# Editing a nanobody against a DUF3805 protein

The surface this nanobody covers is a stretch of beta strands bordered by helix and loops, where acidic side chains mix with aromatic and aliphatic ones. It belongs to a DUF3805 domain-containing protein from Gammaproteobacteria, and the sequence may represent a single domain.

Target: MQMLETDWWTIELPPEWEAEQDDEVVVIEDEDGVSCIEISSLVREDGVVSDADLAGFSLDLREEGHTSRPVSVGAWRGELFVHDDAEHHWREWFLRQGGHFVYIAYHCLLEHKHMDDAAVDEILATLEPRNAA

Starting nanobody: QVQLVESGGGSVQPGGSLRLSCVVSGYTSRIKYYGWFRQVPGKGLEWVSGINKMFGNTYYADSVKGRFTISQDNAKNTVYLQMNSLKPEDTAMYYCAASDRLLYRGGGYDYWGKGTQVTVSS

Predicted complex (target, then binder):
């Protein structure tokens, strides 16, 4: 296990998963190229991230008819959208903890659907906010 | 299933300004980044600017920083590139692009427009 540290959060990765960071965005892929996890985040300095904030960030998905379910991922809570398009299977999380917001998009080709679900869930369970205010 | 249509190109003298627009249609819920690229004939494609659709963070190539501004109006599904203090070396075909991936602000975009020509000459 290797810890990846950003200014906003930390996550633990198994050795077969590699990450690239570009500013506020982190892309995590397994070495077999089956699965991709993309994480973007935002920190509010003077308050908490609200359910209204989450609804605003997910508006496009809801307007296109996608539905969500409430979830908890470690210390984070929020909403999960699960849906397929013509080529890919998607799991998209809109999560908050205090003043922290993270958006997580997992995707794989439809033919690989569910192959890495347990590994992805285990990785995301290690996601923790940094510098809690 | 995502289409991008650029407009606003044209001819202008050095020091002038142009505003490019890119109207996006189709299933936009998966789009994570918009970008502008440009290409001089016989040269490679150059990334100019990008914007994170969800958070609105903006990014620029060093050659345009301070002169160009990318923006978006998600209610209209439109991306803009305001180009000020134009120079002859800005002459190129400008392309709007969109990506389903968060990390591809410097390349690897999935959807492309047909381009709009910008010509800066005395």
């Amino acid at each position: 296990m290797q810890m990846l540290e950003t200014d906003w959060w930390t996550i633990e990765l198994p050795p077969e998963w590699e990450a690239e960071q570009d500013d506020e965005v982190v892309v995590i892929e397994d070495e077999d190229g089956v699965s991709c996890i993309e994480i973007s985040s935002l920190v509010r300095e003077d308050g908490v991230v609200s359910d209204a904030d989450l609804a605003g960030f997910s508006l496009d998905l809801r307007e296109e008819g996608h539905t969500s379910r409430p979830v908890s991922v470690g210390a984070w809570r929020g909403e999960l959208f699960v849906h397929d398009d013509a080529e890919h299977h998607w799991r998209e999380w809109f999560l908050r903890q205090g003043g922290h917001f993270v958006y997580i998009a997992y995707h794989c080709l439809l033919e690989h659907k569910h192959m890495d679900d347990a590994a992805v869930d285990e990785i995301l369970a290690t996601l923790e906010p940094r510098n809690a205010a | 299933q995502v289409q991008l249509v650029e407009s606003g190109g044209g001819s202008v003298q050095p020091g002038g300004s142009l505003r490019l627009s890119c109207v996006v249609s189709g299933y936009t819920s998966r789009i994570k980044y918009y970008g502008w690229f440009r290409q001089v004939p016989g040269k490679g494609l150059e990334w100019v600017s990008g914007i994170n659709k969800m958070f609105g963070n903006t990014y620029y190539a060093d050659s345009v920083k301070g002169r160009f501004t990318i923006s978006q109006d998600n209610a209209k599904n439109t991306v803009y590139l305001q180009m000020n203090s134009l120079k002859p070396e800005d002459t190129a075909m400008y392309y709007c692009a969109a990506s389903d991936r968060l990390l591809y602000r410097g390349g690897g975009y999935d959807y492309w427009g047909k381009g709009t020509q910008v010509t800066v000459s005395s």

All structures and effects on binding here are computed from a model's assessment of the interface, not measured. Residues are numbered sequentially along each chain, not by an antibody scheme. Each round edits the parent sequence, meaning the best nanobody so far.

## CDR2, CDR3 and the target's strands

Round 1. The starting nanobody has no reliable modelled pose, so its CDR2 residue F55 has no assignable partners. What does F55->V do?

Prediction: The edit is expected to stabilize the complex and enters the parent sequence. V55 rests against target S40, S41 and F101. A compact hydrophobic group probably fits where a phenyl ring is too bulky.

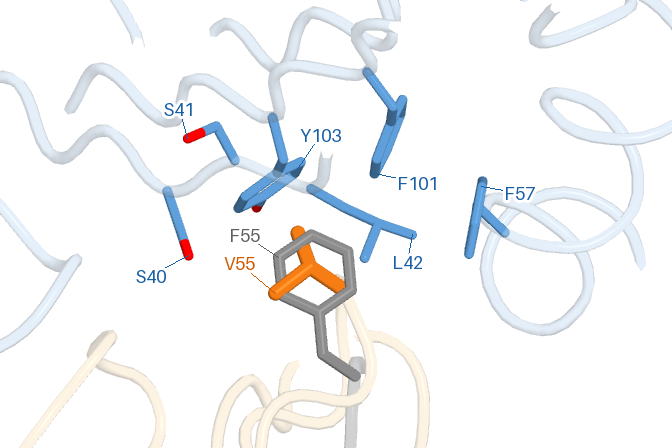
F55->V near target S40, S41 and F101, with the old side chain gray, the new one orange and target residues blue. In every panel, a dashed line is a polar contact in that particular model; a bond that most other predictions lack is treated as absent in the text.

Round 2. In CDR3, R101 lies against target E38 and H107 and forms a salt bridge with E38. How does R101->G fare?

Prediction: It underperforms in silico and is dropped. Glycine only grazes E38. Binder K32 gains a hydrogen bond to target Y103, but this apparently cannot replace arginine's charge pairing and packing.

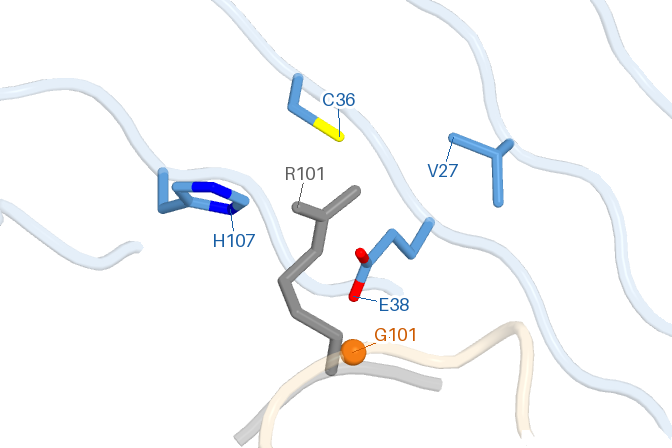
R101->G beside target E38 and H107.

Round 3. Neighbouring D100 only brushes target W90. What follows from D100->I?

Prediction: This variant outperforms its parent in silico and replaces it. Isoleucine also makes little contact with W90, so local packing hardly explains the result. Elsewhere, binder V55 reaches target L42, while binder S29 loses its packing on target E64. Removing a negative charge near an acidic surface may help.

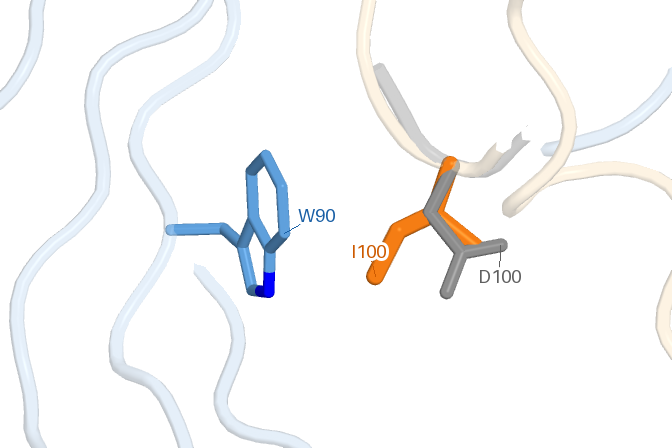
D100->I beside target W90.

Round 4. M54 in CDR2 sits against target F94 and Y103. What is the effect of M54->I?

Prediction: The computed complex is stabilized, and the edit is kept. I54 retains Y103 and trades F94 for target F101, although binder R105 loses a salt bridge to target D23. The less flexible, branched side chain may suit this aromatic patch.

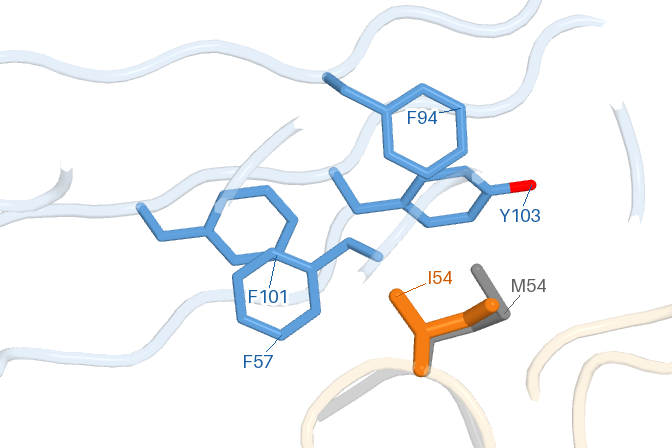
M54->I among target F94, F101 and Y103.

## Around target Y103 and H107

Round 5. K32 in CDR1 forms a salt bridge with target E92 and leans on target Y103. How does K32->M compare?

Prediction: It is expected to destabilize the complex severely and is discarded. No reliable pose remains. Methionine offers a similarly long chain without the charge, suggesting that the pairing with E92 helps anchor the nanobody.

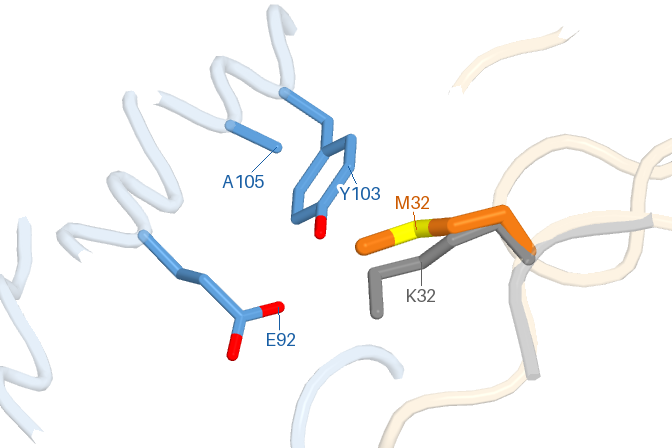
K32->M near target E92 and Y103, with the variant overlaid on the parent's pose.

Round 6. Binder I54 contacts the rings of target F101 and Y103. What happens with I54->Y?

Prediction: The variant falls far below its parent in silico, so isoleucine stays. The model again finds no convincing placement. A site that accepts methionine and isoleucine may lack room for a rigid ring with a polar tip.

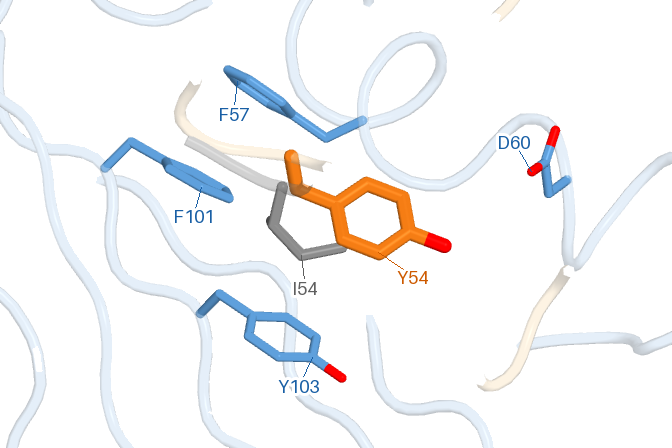
I54->Y near target F101 and Y103, with the variant overlaid on the parent's pose.

Round 7. Binder R101 still pairs with target E38 and lies along H107. What does R101->K do?

Prediction: Lysine underperforms in silico and is not adopted. It keeps H107 but loses E38, and binder Y59 stops packing on target E24. Positive charge alone seems insufficient, perhaps because arginine's longer reach and flat guanidinium group let it engage both partners.

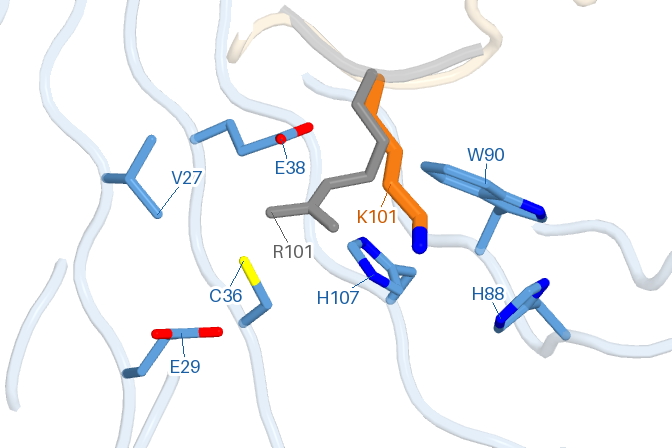
R101->K near target E38 and H107.

## The target's acidic loops

Round 8. R30 in CDR1 makes a salt bridge with target D85. How does R30->H fare?

Prediction: The edit is computed to destabilize the complex and is set aside. H30 scarcely reaches D85, and binder L102 loses contact with target I39. Shorter and mostly uncharged, histidine is probably a weaker partner for aspartate.

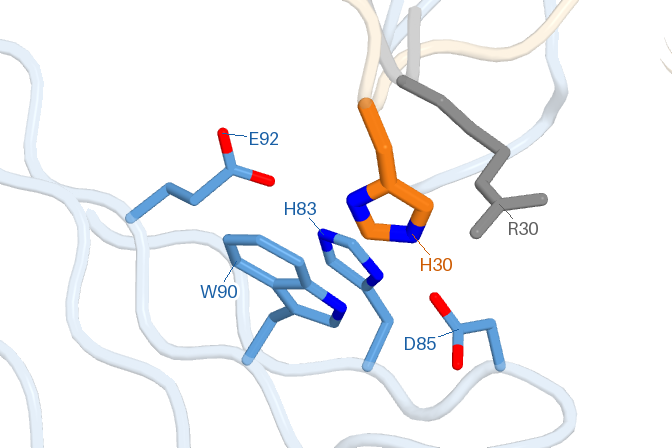
R30->H near target D85.

Round 9. Y33 in CDR1 has no steady target partner, while Y59 in CDR2 rests on target D23 and E24 and hydrogen-bonds to E24. What comes of Y33->T + Y59->R?

Prediction: The pair outperforms in silico, and both edits join the parent sequence. T33 likewise has no steady partner. R59 forms salt bridges with target D22, D23 and E24, plus a hydrogen bond to the D22 backbone. Binder L103 gains packing on D22 and a backbone hydrogen bond to target E38. Charge complementarity is a plausible explanation, but neither edit is tested alone.

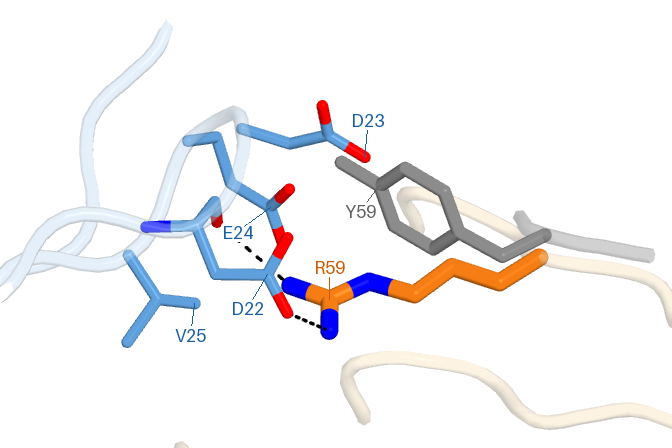
Y59->R beside target D22, D23 and E24.

## CDR1 along the helix and its surroundings

Round 10. Binder S29 nestles against target D60 and L61 and hydrogen-bonds to E64 through both backbone and side chain. Binder R101 now pairs with target E29 and E38 and contacts H107. What does S29->N + R101->G do?

Prediction: Strong destabilization is expected, and the parent sequence stands. The pose shifts, N29 retains only packing on E64, and G101 hardly meets E38. Binder T28 loses its hydrogen bonds to D60 and E64. R101->G was unfavorable alone in an earlier parent, but the disturbed helix contacts may add to the cost.

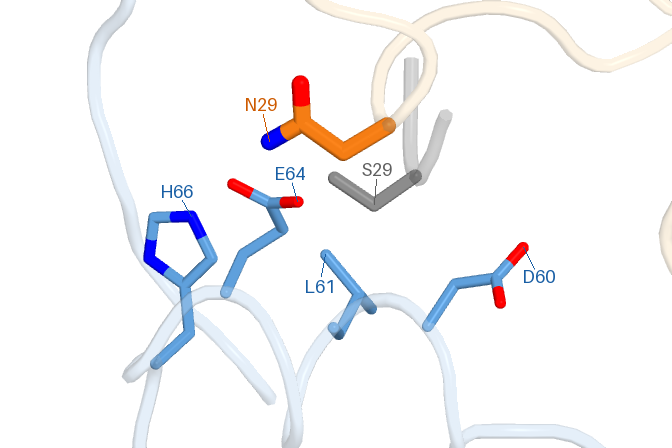
S29->N beside target D60, L61 and E64.

Round 11. Binder R30 remains paired with target D85. How does R30->Y compare?

Prediction: Tyrosine underperforms in silico, so arginine remains. The ring lies against target H83 and D85, but the salt bridge disappears, as does one between binder R105 and target E20. As with histidine, the missing positive charge is a likely cause.

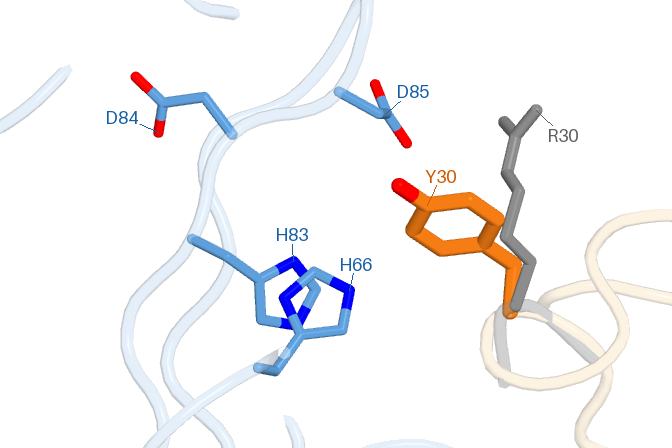
R30->Y near target H83 and D85.

Round 12. Binder S29 sits against target D60, L61 and E64, and R30 pairs with target D85. What is the effect of S29->R + R30->N?

Prediction: The modelled complex is greatly destabilized, and neither edit is kept. R29 gains a salt bridge to E64 and hydrogen bonds to target H66 and H83, while N30 hydrogen-bonds to D85 and touches target W90. However, binder Y27 and T28 lose their helix contacts. The new bonds may come at the expense of CDR1's close fit, though the two edits cannot be judged separately.

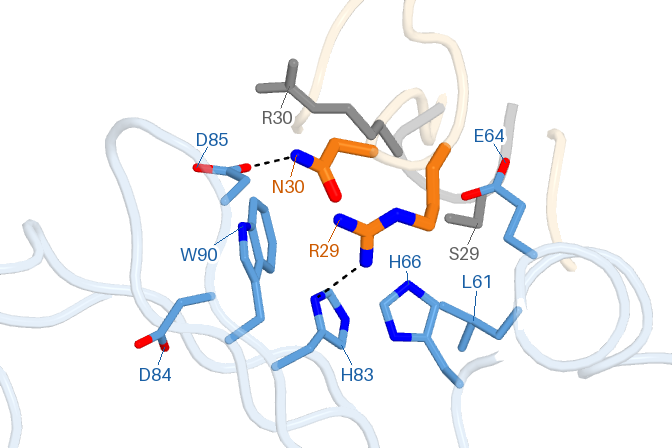
S29->R + R30->N near target E64, H66, H83, D85 and W90.

Round 13. Binder S29 hydrogen-bonds to target E64, and V55 fits among target E24, S40, S41, L42 and F101. What follows from S29->G + V55->Q?

Prediction: This pair underperforms by a wide margin in silico and is rejected. G29 only skims E64, and binder Y27 and T28 again lose their hold on the helix. Q55 hydrogen-bonds to S40 and the S41 backbone while still touching L42 and F101. Losing serine's hydroxyl, placing an amide in a partly hydrophobic site, or both could be responsible.

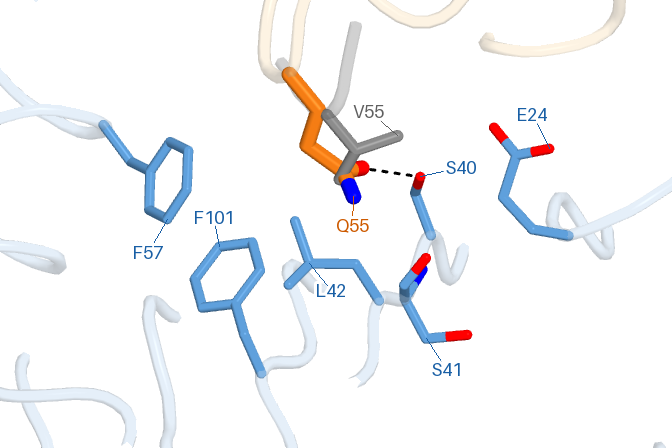
V55->Q among target S40, S41, L42 and F101.

## Charged patches facing CDR2 and CDR3

Round 14. Binder R59 forms salt bridges with target D22, D23 and E24 and hydrogen-bonds to the D22 backbone. What does R59->K do?

Prediction: Computed stability is about the same, and the parent sequence keeps arginine. K59 pairs with D22 and D23 but gives up E24 and the backbone bond. Here, positive charge seems to matter more than its exact geometry.

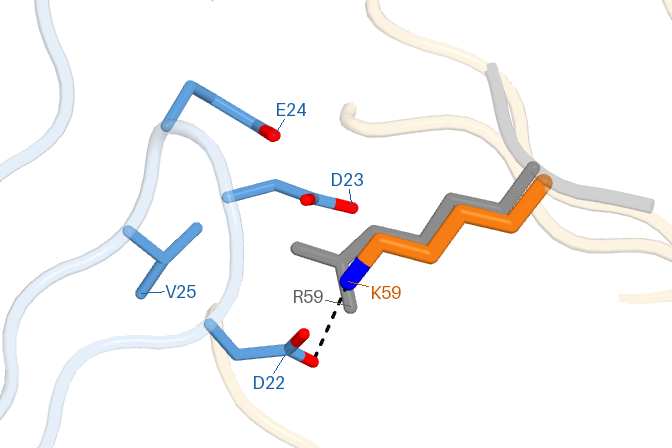
R59->K beside target D22, D23 and E24.

Round 15. Binder S29 contacts target D60, L61 and E64, while R101 pairs with target E29 and E38 and lies on H107. How does S29->N + R101->Y fare?

Prediction: The edits are expected to destabilize the complex sharply and are not carried forward. N29 touches D60 and E64 and hydrogen-bonds to target H66, but binder T28 loses its helix bonds. Y101 rests on target W90 and H107 without the salt bridges. Either change could account for the decline.

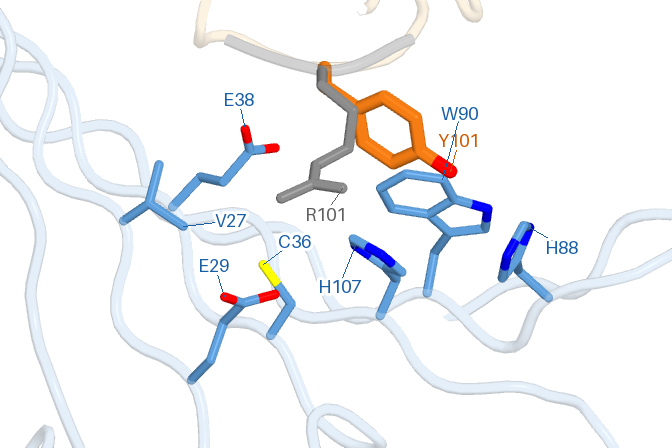
R101->Y near target E29, E38, W90 and H107.

## What the target wants

The best design comes from round 9 and carries Y33->T + M54->I + F55->V + Y59->R + D100->I. It far outperforms the starting nanobody in silico and has a confidently modelled interface.

Best nanobody: QVQLVESGGGSVQPGGSLRLSCVVSGYTSRIKTYGWFRQVPGKGLEWVSGINKIVGNTRYADSVKGRFTISQDNAKNTVYLQMNSLKPEDTAMYYCAASIRLLYRGGGYDYWGKGTQVTVSS

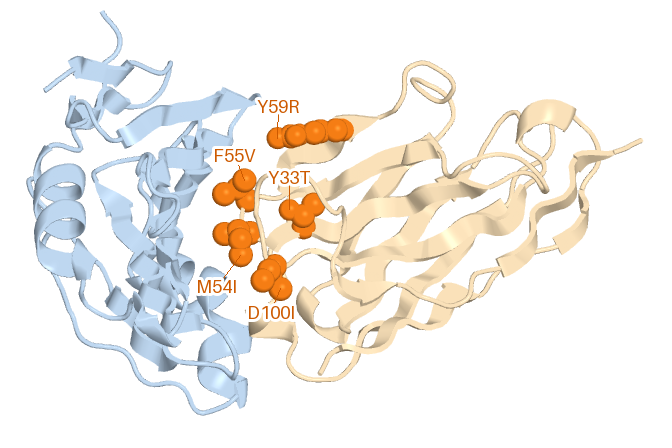
The whole final complex, with the target pale blue, the binder pale orange and side chains that differ from the start as orange spheres.

The predictions favor positive side chains facing the target's acids: binder K32 at E92, R30 at D85, R101 at E29 and E38, and position 59 at D22 to E24. Lysine serves about as well as arginine at 59, but not at 101.

They also favor branched aliphatic residues: binder I54 against target F101 and Y103, V55 beside L42 and F101, and isoleucine over aspartate at 100, near W90. Binder L102 and L103, never edited, add strand packing and backbone hydrogen bonds to target E38.

At the helix, the modelled fit relies on binder T28 and S29 meeting target D60 and E64. Every variant replacing S29 does much worse in silico, though each carries a second edit. The predictions argue against disturbing this fit, placing aromatic rings at 54 or 55, or removing the charge at 30, 32 or 101, even when new contacts appear in exchange.